The target is the PpiC domain of the chaperone SurA from Idiomarina loihiensis.

Target sequence: VQEVKARHILIKPSVILSDNKAKEMLNKYREQIASGEKTFAELAREHSADPGSASRGGDLGWARPNKYAPEFKQKVESIEQDTISEPFSTQFGWHIVEVTG

Starting minibinder sequence: MEEEKEKLLLLLERFIQYYNDYKLSENEEFLYFNTGRKISSPEEVEEYREDVLKAMEFMLEKMEEVIEEIKKA

Here is the predicted structure of the unmutated complex.
């Protein structure tokens, strides 16, 4: 079983932030990264609701995908390296993820 | 002004989320990342706590900036 290196940005819906708004924000970040306006790391530090990775630009380090929640595992296993996923949800909220190694 | 208020509410909500994560880690031998991955070594737990504190400090700086913008409006 191979490890992968990944980073992500998490947005947690709440009473003030709908699921649709969370997806909209993540898609905006994808556009900003694609255009070169912002980096993944900048957006993670500024906006990610995951405190365990936000200060490290969203970096999760090396891990076997089977250690992640099912939806996260599936996404990490299916995307091409250095490609940012579309928004997807887990029990933690909405994510975009990139496999970097 | 409405845009700045929305920014502040989102920052505050996120800060509360970070604080809750910090409190959950305070007495735990193991934790779970917001990806489902288990954290079980003392070193990883301490690193997680440090990351949470850094994120909270950053959020405080951002909230101060937004408050200054609101005061200038």
């Amino acid at each position: 079983v191979q490890e992968v290196k990944a980073r992500h940005i998490l947005i947690k819906p709440s009473v003030i932030l709908s699921d649709n708004k969370a997806k909209e924000m993540l898609n905006k970040y994808r556009e900003q990264i694609a255009s070169g306006e912002k980096t993944f790391a900048e957006l993670a530090r500024e906006h990610s609701a995951d405190p365990g990775s936000a200060s490290r630009g969203g970096d999760l380090g090396w891990a076997r995908p089977n250690k992640y929640a099912p939806e996260f595992k599936q996404k990490v296993e299916s995307i091409e390296q250095d490609t940012i996923s579309e928004p997807f949800s887990t029990q933690f909220g909405w994510h975009i993820v990139e496999v970097t190694g | 002004m409405e845009e700045e208020k929305e920014k502040l509410l989102l920052l505050l909500e996120r800060f509360i989320q970070y604080y809750n994560d910090y409190k959950l880690s305070e007495n735990e031998e193991f934790l779970y990342f917001n990806t489902g991955r288990k954290i079980s070594s003392p070193e990883e737990v301490e690193e997680y706590r440090e990351d949470v504190l850094k994120a909270m400090e950053f959020m405080l700086e951002k909230m101060e900036e937004v408050i200054e913008e609101i005061k200038k409006a």

All structures and binding outcomes here are computed predictions, with no measurement behind them.

Round 1 makes three substitutions in the binder, Glu6 to Phe and Arg14 to Lys in helix 1 and Phe33 to Leu in strand 1, for a large predicted gain. Position 6 gives up a salt bridge to target Lys21 and now just grazes target Ile16 and Leu17. Arg14 hydrogen-bonds to the target backbone at Glu46 and His47, whereas Lys14 reaches His47 and Ser48. Position 33 is peripheral with either side chain. Elsewhere, binder Leu9 and Leu10 settle against target Ile16, so better hydrophobic burial may contribute, but the three effects cannot be separated. This design becomes the incumbent, on which further substitutions are made.

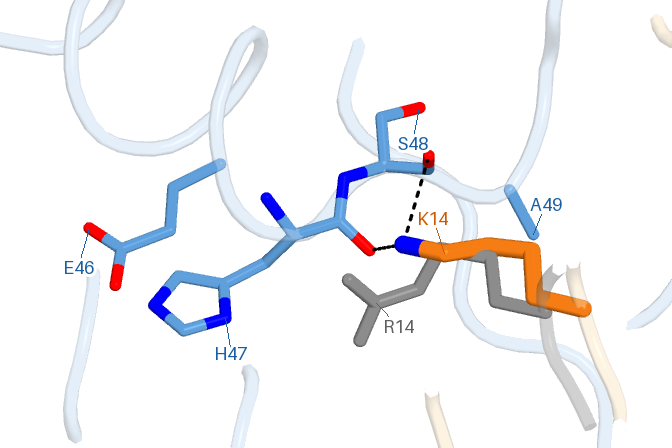
Binder Arg14 to Lys, with the old side chain in gray, the new one in orange, and target Glu46, His47, Ser48 and Ala49 in blue. Here and below, any dashes link polar atoms that lie close in one sampled model; the text goes by what most predictions agree on, which may be fewer bonds.

In round 2, binder Tyr48 to Met in helix 2 ranks far lower. Both side chains lie against target Pro51 and Gly52, so the local contacts do not explain the drop, although binder Leu9 and Leu10 do come away from target Ile16. Aromatic rings stack well on proline and on the exposed backbone of glycine, and a flexible methionine is plausibly a poor replacement for that flat face. Tyr48 stays.

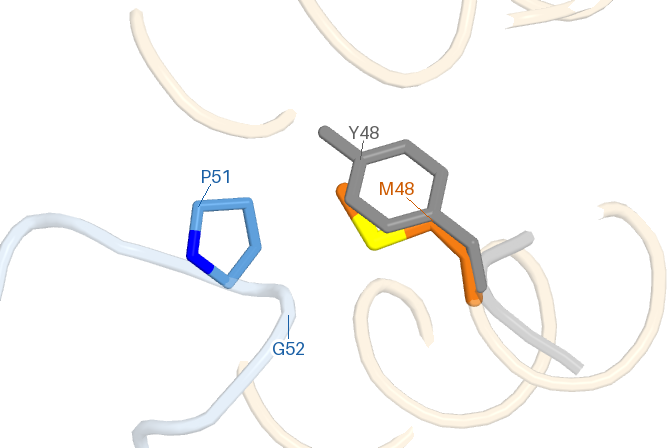
Binder Tyr48 to Met, beside target Pro51 and Gly52.

Round 3 changes binder Lys14 to His and gives a predicted loss. Histidine still touches target Ala49 but drops the hydrogen bonds to the target backbone at His47 and Ser48. Lysine and arginine both deliver a charged donor on a long, flexible arm, and histidine probably lacks the reach for those carbonyls. The incumbent keeps its lysine.

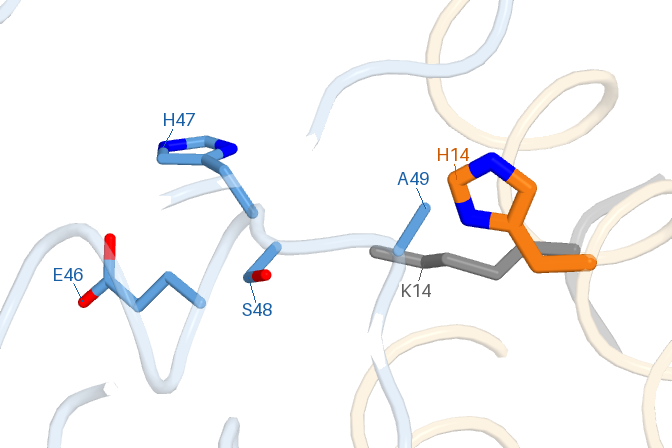
Binder Lys14 to His, with the target stretch from Glu46 to Ala49.

Round 4 combines Gln17 to Tyr in the binder's helix 1, Asn34 to Leu in the loop between its strands, and Arg37 to Leu in strand 2, and it ranks lower. Tyr17 makes fuller contact with target Lys12 than glutamine does. The leucines keep their predecessors' neighbours, but position 34 loses its hydrogen bond to target Asp50, and position 37 its main-chain pairing with target Lys67. Leaving a carboxylate against hydrocarbon could be costly, though no single substitution can be blamed. None is kept.

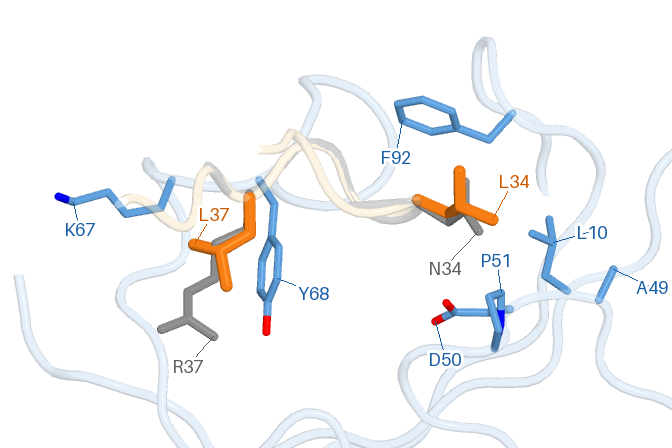
Binder Asn34 to Leu and Arg37 to Leu, among target residues including Leu10, Asp50, Lys67, Tyr68 and Phe92.

Round 5, binder Tyr18 to His in helix 1, brings a predicted gain. Either ring covers target Ala49 and Pro51, but histidine lacks tyrosine's hydrogen bonds to the target backbone at Ser48 and Ala49. The bonds from binder Lys14 to target Ser48 and from binder Asn34 to target Asp50 also go, so the contacts offer no obvious reason for the improvement. Perhaps the ring is what matters, and accommodating tyrosine's hydroxyl costs more than its bonds return. His18 joins the incumbent.

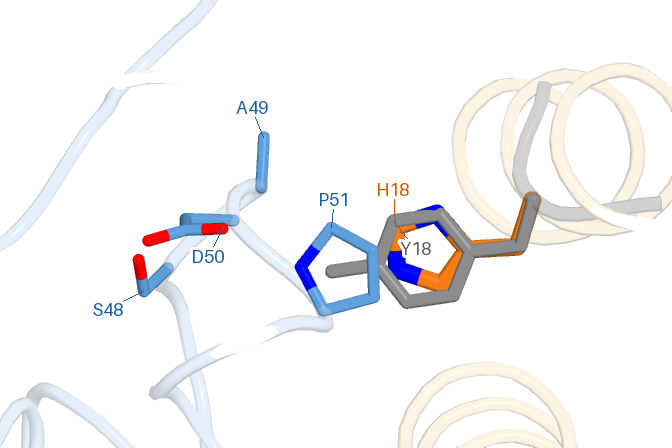
Binder Tyr18 to His, next to target Ser48, Ala49, Asp50 and Pro51.

In round 6, binder Leu9 to Met in helix 1 and Lys54 to Tyr in helix 2 leave the ranking about the same. Each new residue inherits the old one's target partner, Ile16 for position 9 and Ser55 for position 54. Binder Gln17 gains contact with target Lys12, while helix 2 loses some with target Arg45 and Glu46. With no net advantage, the incumbent stands.

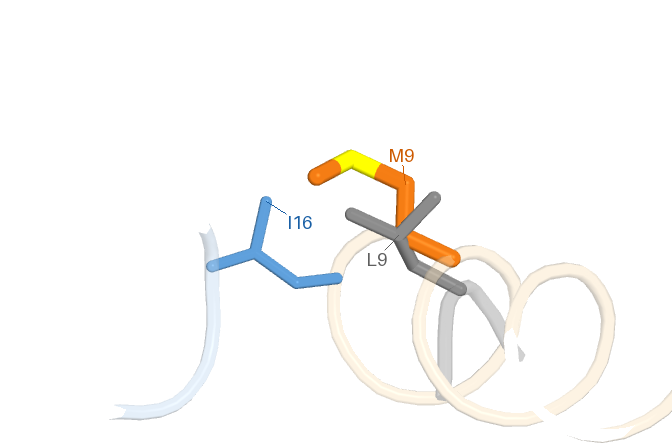
Binder Leu9 to Met, alongside target Ile16.

With binder Glu13 to Leu in helix 1, round 7 ranks lower. Glutamate both leans on target Ile16 and hydrogen-bonds to target Ser14, and leucine manages only the first. Binder Leu10 also parts from target Leu17. A spot beside a serine hydroxyl may suit a polar side chain better than pure hydrocarbon. Glu13 is retained.

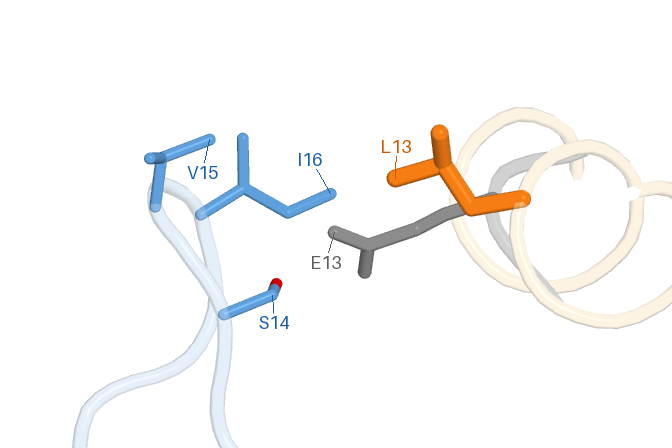
Binder Glu13 to Leu, with target Ser14, Val15 and Ile16.

Round 8 takes binder Asp51 to Asn in helix 2, with essentially no predicted change. In the incumbent, the aspartate only skims target Pro51, Gly52, Ser55 and Arg56. Asparagine sits against Gly52 and hydrogen-bonds to its backbone, which may simply replace a bond to water. The negative charge seems dispensable here, but the substitution is not adopted.

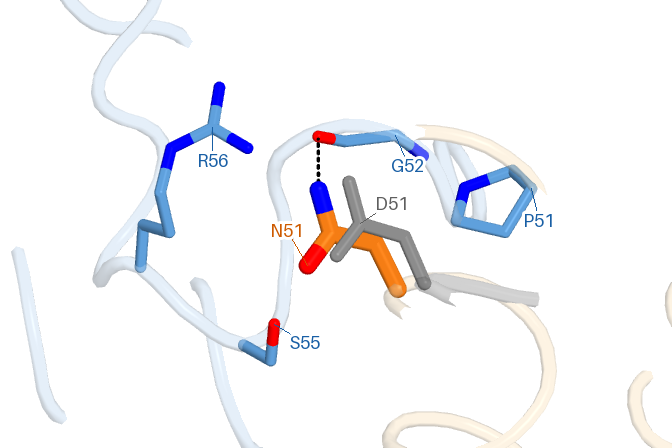
Binder Asp51 to Asn, near target Pro51, Gly52, Ser55 and Arg56.

Round 9 pairs binder His18 to Tyr with Thr35 to Ile in the loop, and the result is a predicted loss. Tyr18 recovers a hydrogen bond to the backbone of target Ser48. Ile35, like threonine, nestles among target Leu60, Tyr68 and Phe72 and pairs its main chain with target Ala69, and it also reaches target His8. Those added contacts do not explain a loss. Since tyrosine already trails histidine in round 5, the isoleucine's own effect is uncertain. Both are set aside.

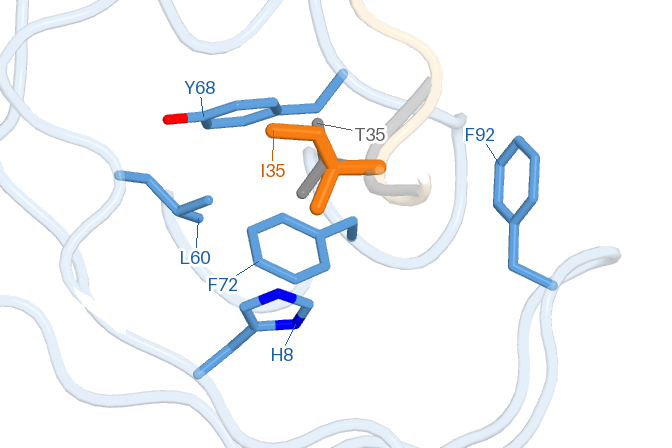
Binder Thr35 to Ile, amid target His8, Leu60, Tyr68, Phe72 and Phe92.

Round 10 tries binder Leu9 to Ile together with His18 to Tyr and ranks lower. Ile9 keeps the contact with target Ile16, and Tyr18 bonds to the target backbone at Ser48 and Ala49, while binder Phe58 and Lys62 lose their packing against target Arg45 and Glu46, respectively. Tyrosine is again the likely liability, although Ile9 may share the cost. The incumbent is unchanged.

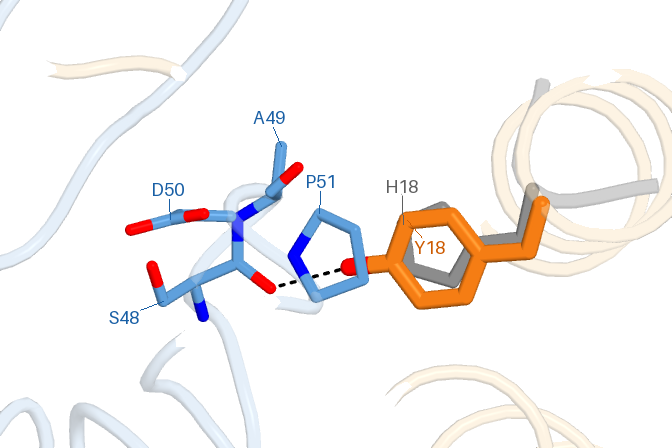
Binder His18 to Tyr, with the target loop from Ser48 to Pro51.

In round 11, binder His18 to Ile on its own produces a predicted loss. Histidine spans target Ala49 and Pro51, but isoleucine meets only the proline. Along the same helix, binder Leu10 leaves target Ile16 and Leu17, and binder Lys14 loses its bond to the backbone of target His47. A branched aliphatic side chain apparently covers this surface less well than a ring and may disturb how the helix sits. His18 stays for the next round.

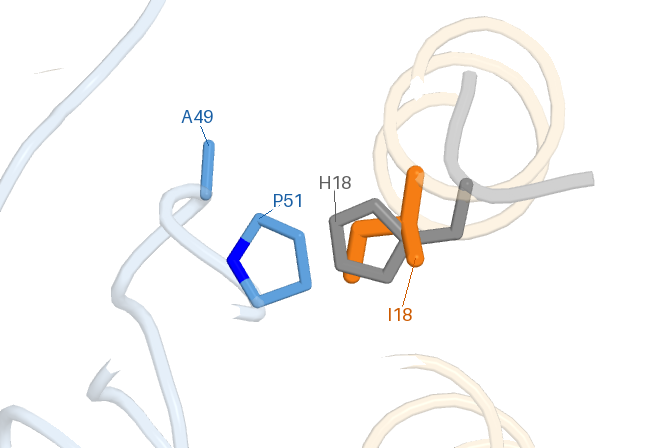
Binder His18 to Ile, beside target Ala49 and Pro51.

Round 12 introduces binder Thr35 to Val, Ile39 to Pro and Asp51 to Glu, and the design ranks lower. Val35 preserves threonine's contacts and adds target His8, and Glu51 forms a hydrogen bond to target Ser55. Position 39 has no persistent contact with the target either way, but proline removes a backbone NH from strand 2 and could strain the binder's fold. Binder Leu9 and Leu10 also slip off target Ile16. The cause is unresolved, and all three are dropped.

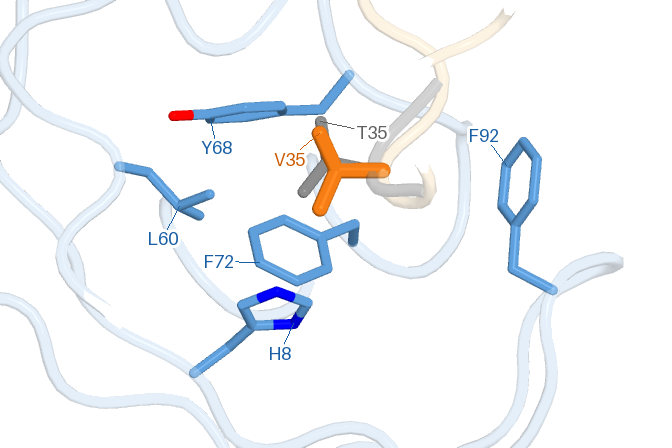
Binder Thr35 to Val, with target His8, Leu60, Tyr68, Phe72 and Phe92.

Round 13 isolates binder Asp51 to Glu, which gives a slight predicted loss. The longer side chain again replaces glancing contacts with a hydrogen bond to target Ser55, and binder Asn34 gains bonds to target Lys12 and Asp50. Ordering and desolvating the glutamate may cancel that benefit. The small effect suggests that Glu51 is not the whole explanation for round 12. Asp51 remains.

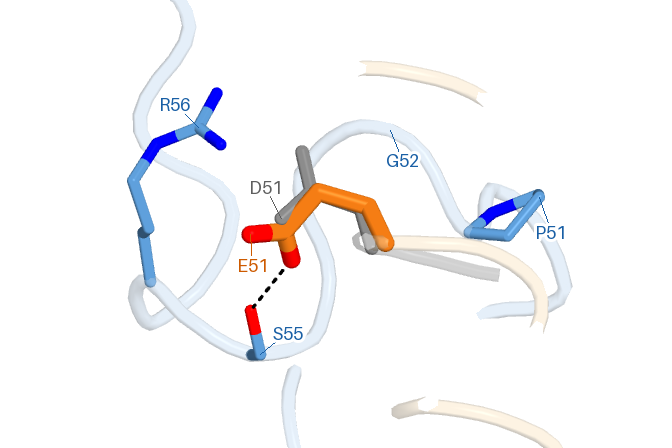
Binder Asp51 to Glu, near target Pro51, Gly52, Ser55 and Arg56.

Round 14 alters the binder's helix 1 with Leu10 to Trp, Glu13 to Leu and His18 to Val, and ranks lower. The bulky tryptophan keeps target Leu17 and exchanges Ile16 for target Ile11, Met25 and His47. Leu13 forfeits the bond to target Ser14, and Val18 touches target Pro51 but not Ala49. These last two changes echo rounds 7 and 11, so the tryptophan cannot be judged separately. Nothing is carried forward.

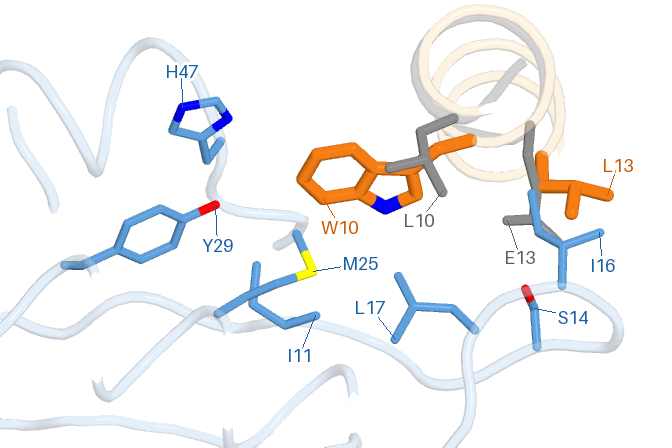
Binder Leu10 to Trp and Glu13 to Leu, with target residues including Ile11, Ser14, Ile16, Leu17, Met25 and His47.

In round 15, binder His18 to Phe with Asn34 to Ser ranks higher. Phenylalanine covers target Ala49 and Pro51 as histidine does, consistent with a preference for a ring without tyrosine's hydroxyl. The smaller Ser34 stays against target Asp50 but withdraws from target Leu10 and Phe92. Binder Lys14 regains its bond to the backbone of target Ser48, and binder Asp21 and Asp51 close in on target Pro51 and Gly52, though binder Lys62 loses a salt bridge to target Glu46. The pair may improve the fit around the target's proline loop, but neither is tested alone. Both enter the incumbent.

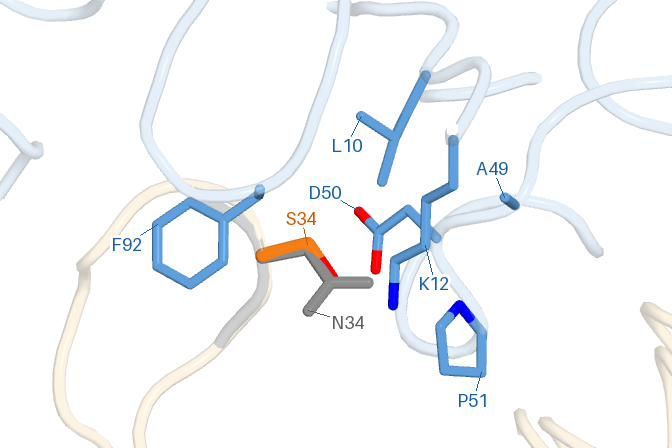
Binder Asn34 to Ser, among target Leu10, Lys12, Ala49, Asp50, Pro51 and Phe92.

Round 16, binder Glu13 to Thr and Asp21 to Val in helix 1, ranks about level with the incumbent. Thr13 lacks the bond to target Ser14 and only brushes target Ile16, while Val21 takes over the aspartate's contact with target Pro51. Either a small polar residue is adequate at position 13, or valine against the proline offsets a cost there. Neither substitution is kept.

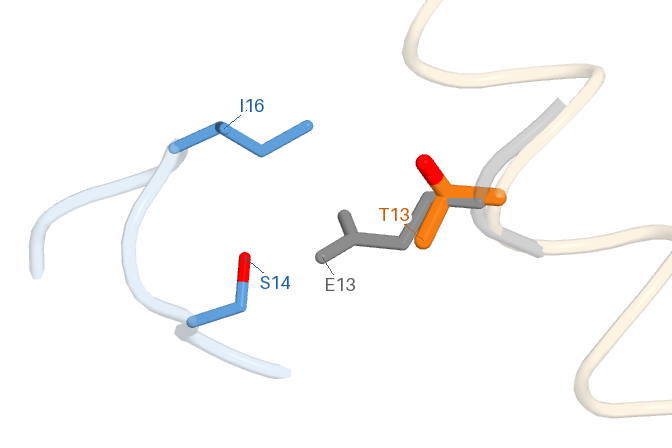
Binder Glu13 to Thr, next to target Ser14 and Ile16.

The best design overall is the incumbent from round 15, which differs from the start by Glu6 to Phe, Arg14 to Lys, Tyr18 to Phe, Phe33 to Leu and Asn34 to Ser. It ranks far higher than the starting design, and its interface is predicted with confidence.

Final sequence: MEEEKFKLLLLLEKFIQFYNDYKLSENEEFLYLSTGRKISSPEEVEEYREDVLKAMEFMLEKMEEVIEEIKKA

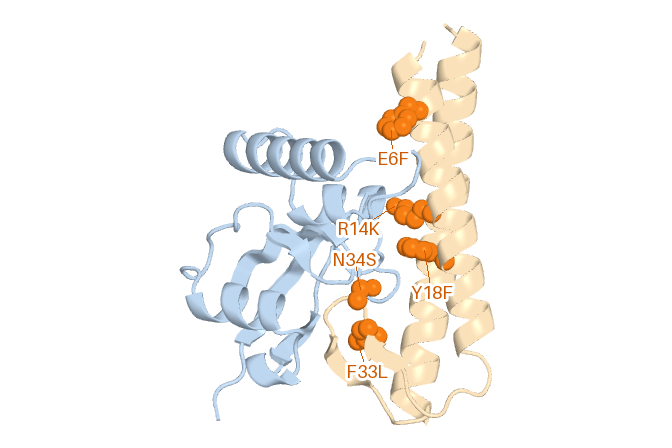
The whole final complex, with the target in pale blue, the binder in pale orange, and side chains that differ from the start as orange spheres.

The predictions favor a binder that surrounds the target loop from Ser48 to Gly52 with flat rings. Binder position 48 does far better with tyrosine than with methionine against target Pro51 and Gly52. Position 18 does best with histidine or, alongside Ser34, phenylalanine, spanning target Ala49 and Pro51. Designs with tyrosine, isoleucine or valine there rank lower. Position 14 favors a long, cationic donor such as lysine over histidine for the target carbonyls from Glu46 to Ser48.

Around that core, the favored design lays binder Leu9 and Leu10 on the hydrophobic patch of target Ile16 and Leu17, keeps position 13 polar near target Ser14, and rests binder Phe58 against target Arg45 and Glu46. Its loop places a small polar residue at 34 beside target Asp50, and Thr35 among target Leu60, Tyr68 and Phe72 with a main-chain bond to target Ala69. Aliphatic replacements at binder positions 34, 35 and 37 and proline at 39 deserve caution, although they appear only in combinations. At binder position 51, a short aspartate or asparagine is enough, and glutamate is slightly worse. An extra hydrogen bond is not in itself a reason to substitute, since at positions 18 and 51 it brings no predicted gain in binding.